# Substitutions in a minibinder against nucleoside deoxyribosyltransferase

The target is nucleoside deoxyribosyltransferase: MKLYVAGPMTGYPRWNFDAFERGASALRSAGFDVVSPAEIDLAEGFDPDAPAELFTREHLIAALRRDFELVLQSDGVALLDGWRHSKGALAERAIARAAGIPARPVALWLADGPTVQEGSNK

The starting binder is: EDTLDRAIRTYYNGDLDGLRAIAREARRKGMPAVLQMDVDAFIVANEDDNLVEAGLPDPGDPQ

Structure prediction before any mutation:
């Protein structure tokens, strides 16, 4: 089961990357596969310690465009604390719900554990 | 600039009327279903919680 991690980045110390790392680690330890936009950003050369002024509106748009595809390829969205104050996370949650992909707080994913959707209709 | 980029920009501006106009355009022109769903999701996200994301300032930036 593959989860996309969604949460606030802009305005947080180090773009909230520590929270994304902790969330991804906890979910992986529980047996989930995890897609994290923070890990992808790092792999693409994003520096969370660089001055925030270097991050433009165009970077934000490109990131959300990429991330929508990742959400639609996922089995669920894991919501970090503070997601209600993030335009990006709100949009990612909204696209997941429109596609019938469950979006739940990280804690609820951890409580239930990995669930395989096997075509069961309940 | 393509329709998805324009919708994303409109969403970050908090322009709900602009989003609704883009949604109507996408339906009228028969654009791909995934694009229509993306725009509809922006409308839902804007309506559910009208919060300004921390980071880049909005036009007319407050001090």
């Amino acid at each position: 089961m593959k989860l996309y991690v969604a949460g606030p980045m802009t305005g947080y110390p180090r773009w909230n990357f520590d929270a994304f790392e902790r969330g991804a680690s906890a979910l992986r330890s529980a047996g989930f596969d995890v897609v994290s936009p923070a890990e992808i950003d790092l792999a693409e050369g994003f520096d969370p310690d660089a001055p925030a002024e270097l991050f433009t509106r165009e970077h934000l748009i490109a990131a959300l465009r990429r991330d929508f595809e990742l959400v639609l390829q996922s089995d669920g969205v894991a919501l970090l604390d503070g997601w209600r104050h993030s335009k990006g996370a709100l949009a990612e949650r909204a696209i997941a719900r429109a596609a019938g992909i469950p979006a739940r707080p990280v804690a609820l994913w951890l409580a239930d554990g990995p669930t395989v959707q096997e075509g069961s209709n309940k | 600039e393509d329709t998805l980029d324009r919708a994303i920009r409109t969403y970050y501006n908090g322009d709900l009327d602009g989003l609704r106009a883009i949604a109507r355009e996408a339906r009228r022109k028969g654009m791909p279903a995934v694009l229509q769903m993306d725009v509809d999701a922006f409308i839902v996200a804007n309506e559910d919680d009208n919060l300004v994301e921390a980071g880049l300032p909005d036009p007319g930036d407050p001090q």

All structures and binding effects here are computed rather than measured, and they could be mistaken.

1. Does the binder substitution I8→M leave the target bound more firmly than the starting design does? No, the predicted hold is weaker. In the starting design, our current lead, I8 sits in helix 1 against the target's I61, L64 and R65. With methionine, no reliable binding pose emerges. Both side chains are hydrophobic, so isoleucine's compact, branched shape may be what suits this patch.

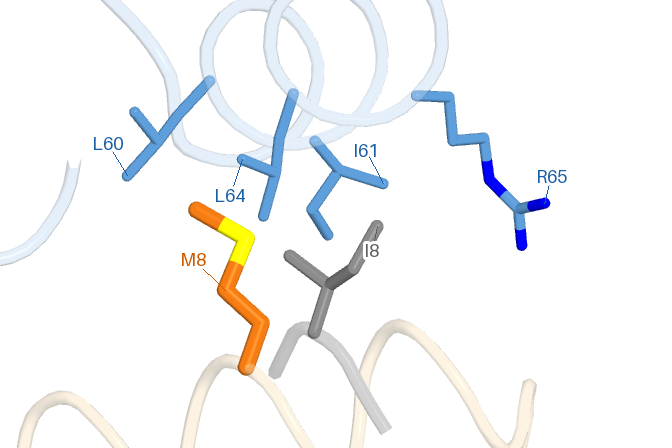
Binder substitution I8→M, with the old side chain in gray, the new one in orange and target residues L60, I61, L64 and R65 in blue. Throughout, dashed lines are the polar contacts of just the one model drawn; a bond that most other predictions lack is treated as absent in the text.

2. Is it true that the D2→N variant and the current lead bind about equally? No, the variant is predicted to bind far worse. D2, in the binder's opening loop, forms a salt bridge with the target's R65, whereas the variant cannot be placed with confidence. Asparagine is similar in size but neutral, which points to the lost charge as the cause.

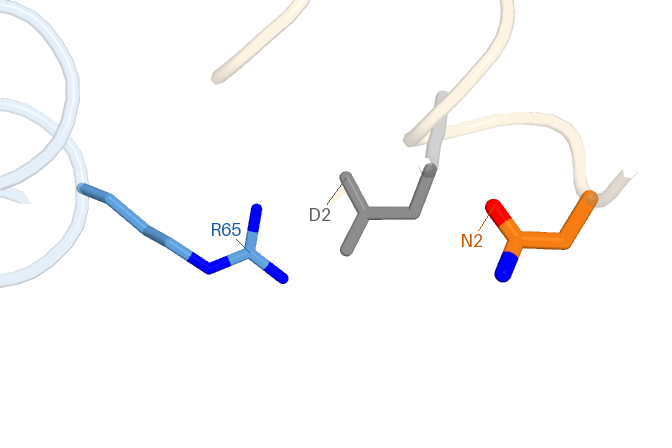
The D2→N variant laid onto the earlier design's pose, beside target R65.

3. Is L56→S a help, a hindrance or neither for binding? A major hindrance, by prediction. L56 lies in a binder loop and has no lasting contact with the target, yet the serine variant finds no clear pose. The contacts do not explain this result.

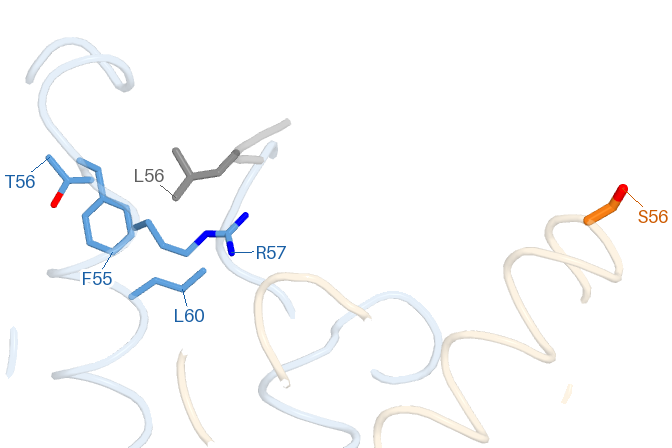
L56→S overlaid on the earlier pose, with target F55, T56, R57 and L60.

4. Is the R9→K variant a stronger or weaker binder than the current lead? Far weaker, as modelled. R9 in helix 1 makes a salt bridge with the target's E58 and rests against its I61. Lysine keeps the positive charge, but the variant's placement is uncertain. Arginine's longer reach and broad, hydrogen-bonding tip probably matter too.

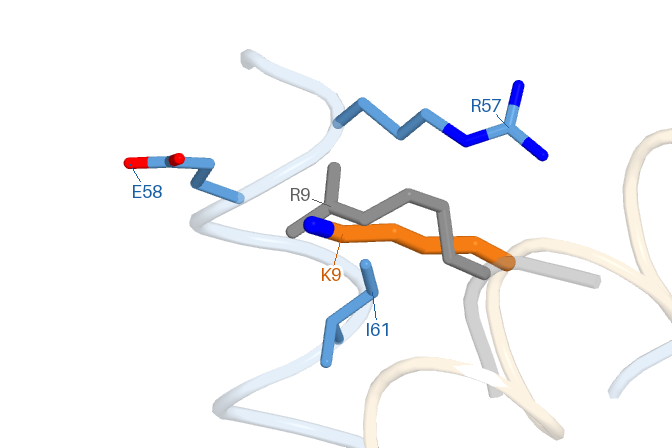
R9→K with target residues R57, E58 and I61.

5. Gain, loss or no change from L51→A? A loss in predicted binding. L51 in helix 3 only grazes the target's R84, but trimming it leaves no dependable pose. So faint a contact hardly accounts for the loss, and the leucine may instead support the binder's own structure.

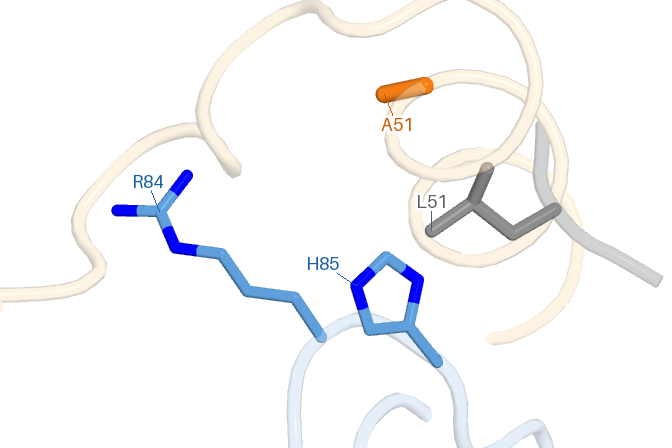
L51→A overlaid on the earlier pose, near target R84 and H85.

6. Does A45→P reduce the binder's affinity for the target? Yes, computed affinity falls. A45 in helix 3 nestles against the target's L90 and A91, and the proline variant has no well-defined position. Proline lacks the backbone hydrogen that a helix uses for bonding, so it likely distorts this stretch.

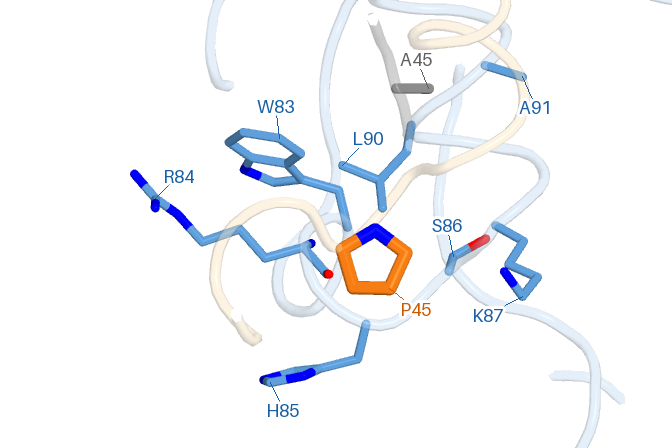
A45→P overlaid on the earlier pose, with target residues including K87, L90 and A91.

7. Would I8→K hold the target more firmly than the current lead does? No, it is expected to hold far less firmly. Isoleucine's fit against the target's I61, L64 and R65 gives way to an unresolved pose. Lysine would bring a positive charge into a largely hydrophobic patch beside an arginine, which may be why it costs more than methionine.

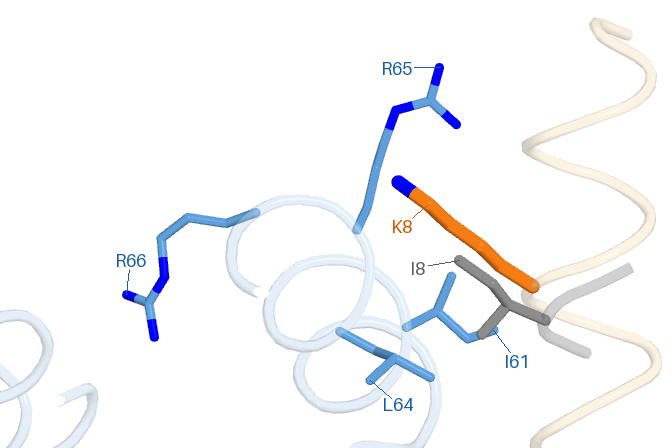
I8→K overlaid on the earlier pose, with target I61, L64, R65 and R66.

8. The D2→E variant binds about as well as the current lead: true or false? False, its predicted binding is worse. Glutamate could in principle keep the salt bridge to the target's R65, but no trustworthy pose appears. Together with step 2, this suggests that both the negative charge and aspartate's shorter length count.

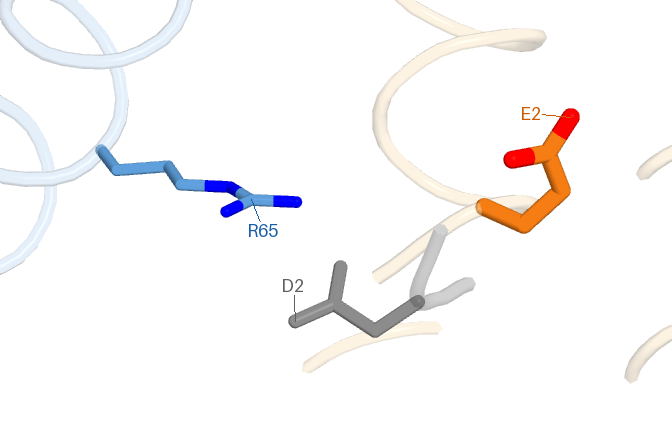
D2→E beside target residue R65.

9. What is the verdict on N13→Y: help, hindrance or neither? A large hindrance to modelled binding. N13 in helix 1 hydrogen-bonds to the target's R57, while the tyrosine variant lacks a settled pose. A bulky ring probably cannot reproduce the small amide's bonding geometry. The starting design is still the current lead.

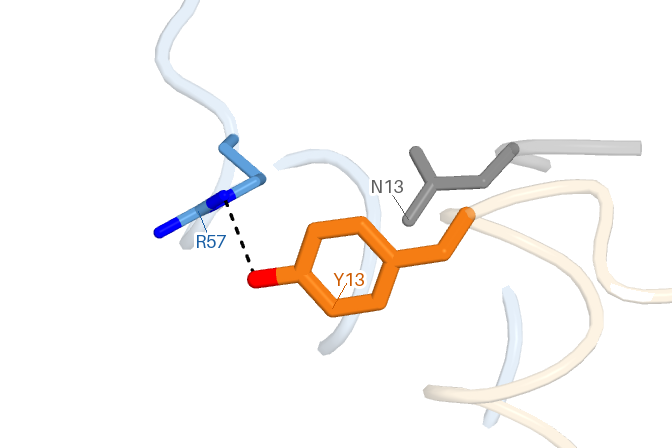
N13→Y beside target residue R57.

10. Does Y12→L make a stronger or weaker binder than the current lead? Stronger, by prediction, and the substitution is carried forward. Y12 in helix 1 lies against the target's L60, L64 and K87; leucine keeps the first two and trades K87 for R57. Binder I8 also shifts from target L64 to F68, while binder M37 and D38 lose touch with target I95 and F68, respectively. A smaller aliphatic side chain may fit the target's two leucines better than a ring does.

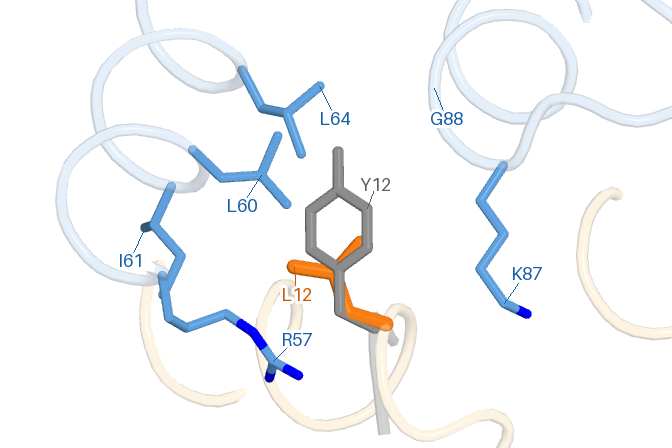
Y12→L among target residues including R57, L60, L64 and K87.

11. Does L12→F bring a gain, a loss or no change? A large predicted loss, so leucine stays. Phenylalanine keeps the target's L64 and reaches K87, as tyrosine does, but gives up R57 and L60. Elsewhere, binder D5 gains contact with target I61, and binder I8 loses target R65. A ring again appears to suit this spot less well.

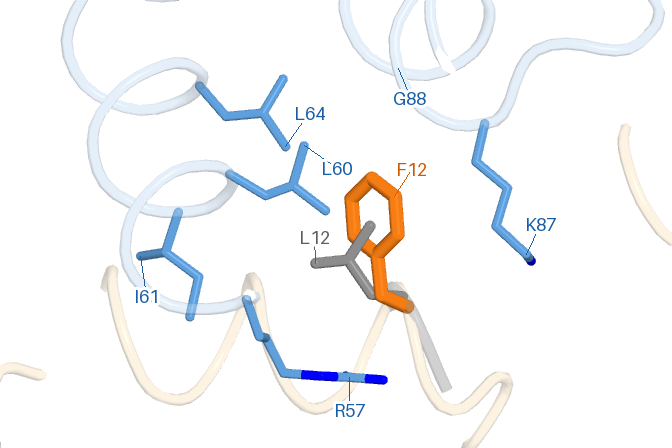
L12→F among target residues including R57, L60, L64 and K87.

12. Does A45→S lower affinity for the target? Yes, expected affinity drops, and alanine is kept. Serine preserves alanine's contact with the target's L90 and adds hydrogen bonds to the backbone of L90 and A91. Those bonds may not repay the cost of taking a hydroxyl out of water and into a tight space.

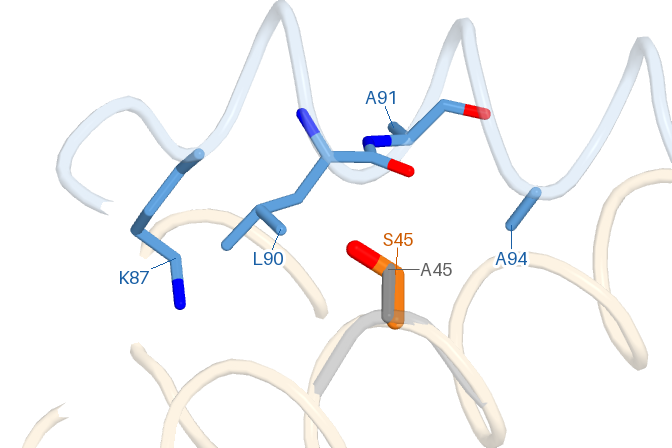
A45→S with target K87, L90, A91 and A94.

13. Is the target held more firmly with M37→V than with the current lead? No, less firmly in the prediction. From helix 3, M37 reaches the target's A98 and A99, whereas valine only brushes A98. Valine seems too short to span the gap, and it is also less comfortable in a helix.

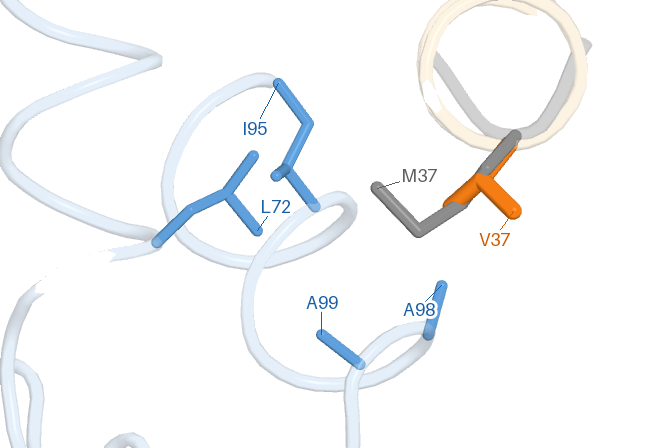
M37→V with target L72, I95, A98 and A99.

14. True or false: the F42→L variant and the current lead bind about equally? False, the variant is computed to bind better and becomes the current lead. F42 in helix 3 touches the target's F68 and A91, and leucine keeps only F68. However, binder D5, I8 and P62 gain contacts with target I61, L64 and W83, respectively. The smaller side chain may let the rest of the binder settle closer.

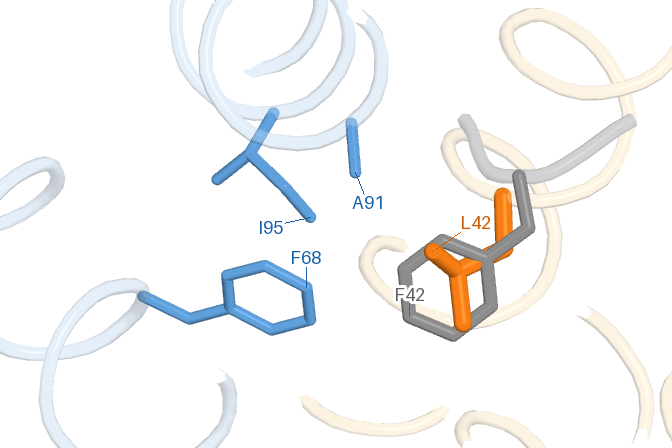
F42→L with target F68, A91 and I95.

15. Would you call Y11→K a help, a hindrance or neither? A severe hindrance to predicted binding. Y11 in helix 1 hydrogen-bonds to the backbone of the target's K87 and leans on K87 and A91. The lysine variant has no convincing pose, plausibly because it removes the ring and its hydroxyl while setting one positive charge beside another.

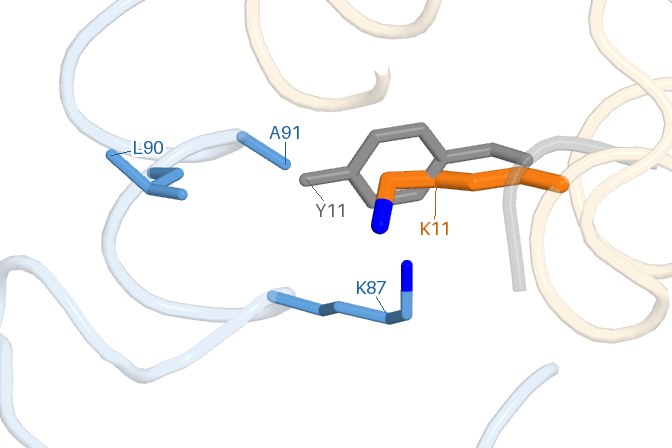
Y11→K overlaid on the earlier pose, with target K87, L90 and A91.

16. Is the D58→I variant stronger or weaker than the current lead? Far stronger, as modelled, and it takes over as the current lead. D58, in the binder's closing loop, forms a salt bridge with the target's R93; isoleucine instead lies against the target's W83. The backbone of binder P59 now hydrogen-bonds to R93, binder D61 replaces P62 against W83, and binder V44 meets target A94. The loop seems to gain a hydrophobic anchor on the tryptophan while still giving R93 a partner.

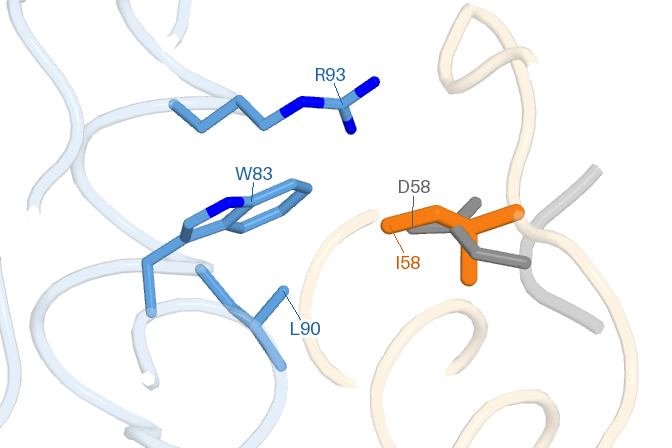
D58→I with target W83, L90 and R93.

17. Is D5→T a gain, a loss or no change? Essentially no change in predicted binding, so the current lead stands. D5 in helix 1 touches the target's I61 and forms a salt bridge with R65. Threonine offers R65 a hydrogen bond instead, and binder L12 picks up target K87. A neutral polar partner for R65 may be enough here.

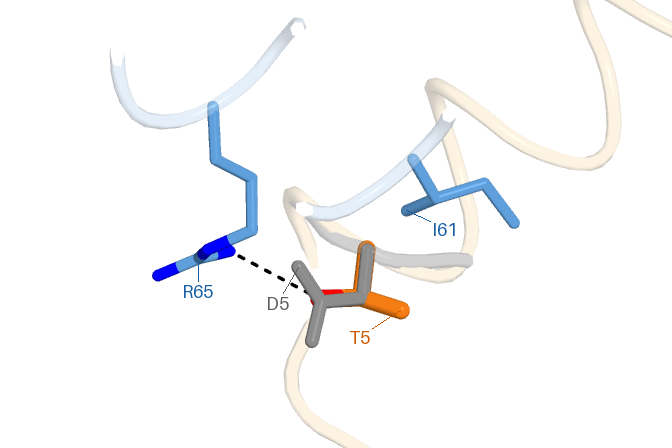
D5→T with target I61 and R65.

The best design overall carries Y12→L, F42→L and D58→I. Its interface is modelled with confidence, and it is predicted to bind far better than the start.

Its sequence is: EDTLDRAIRTYLNGDLDGLRAIAREARRKGMPAVLQMDVDALIVANEDDNLVEAGLPIPGDPQ

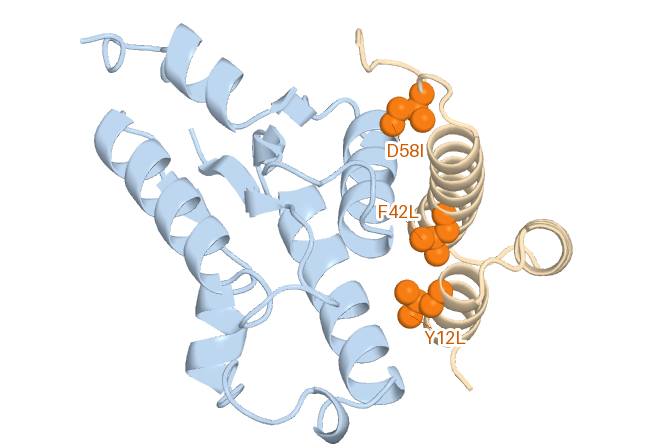
The whole final complex, with the target in pale blue, the binder in pale orange and the side chains that differ from the start as orange spheres.

What does this target want from a binder? Along binder helix 1, the predictions favor branched hydrophobic side chains, I8 and L12, against the target surface formed by L60, I61, L64 and F68. Around them they favor closely matched polar partners: binder D2 for target R65, R9 for target E58, N13 for target R57 and Y11 for the backbone of target K87. Position 5 is more forgiving and accepts aspartate or threonine.

On binder helix 3, the predictions favor methionine's reach at 37 toward target A98, leucine at 42 against target F68, and a small, nonpolar alanine at 45 beside target L90 and A91. In the closing loop they favor a hydrophobic isoleucine at 58 on target W83, with the binder's backbone engaging target R93. Binder L51 and L56 are worth keeping, although their contacts do not show why.

The predictions argue against aromatic rings at binder positions 12, 13 and 42, lysine at 8 or 11, proline or serine at 45, and the shorter valine at 37. Even conservative substitutions deserve caution at 2, 8 and 9, where shape and length appear to matter alongside charge or hydrophobicity.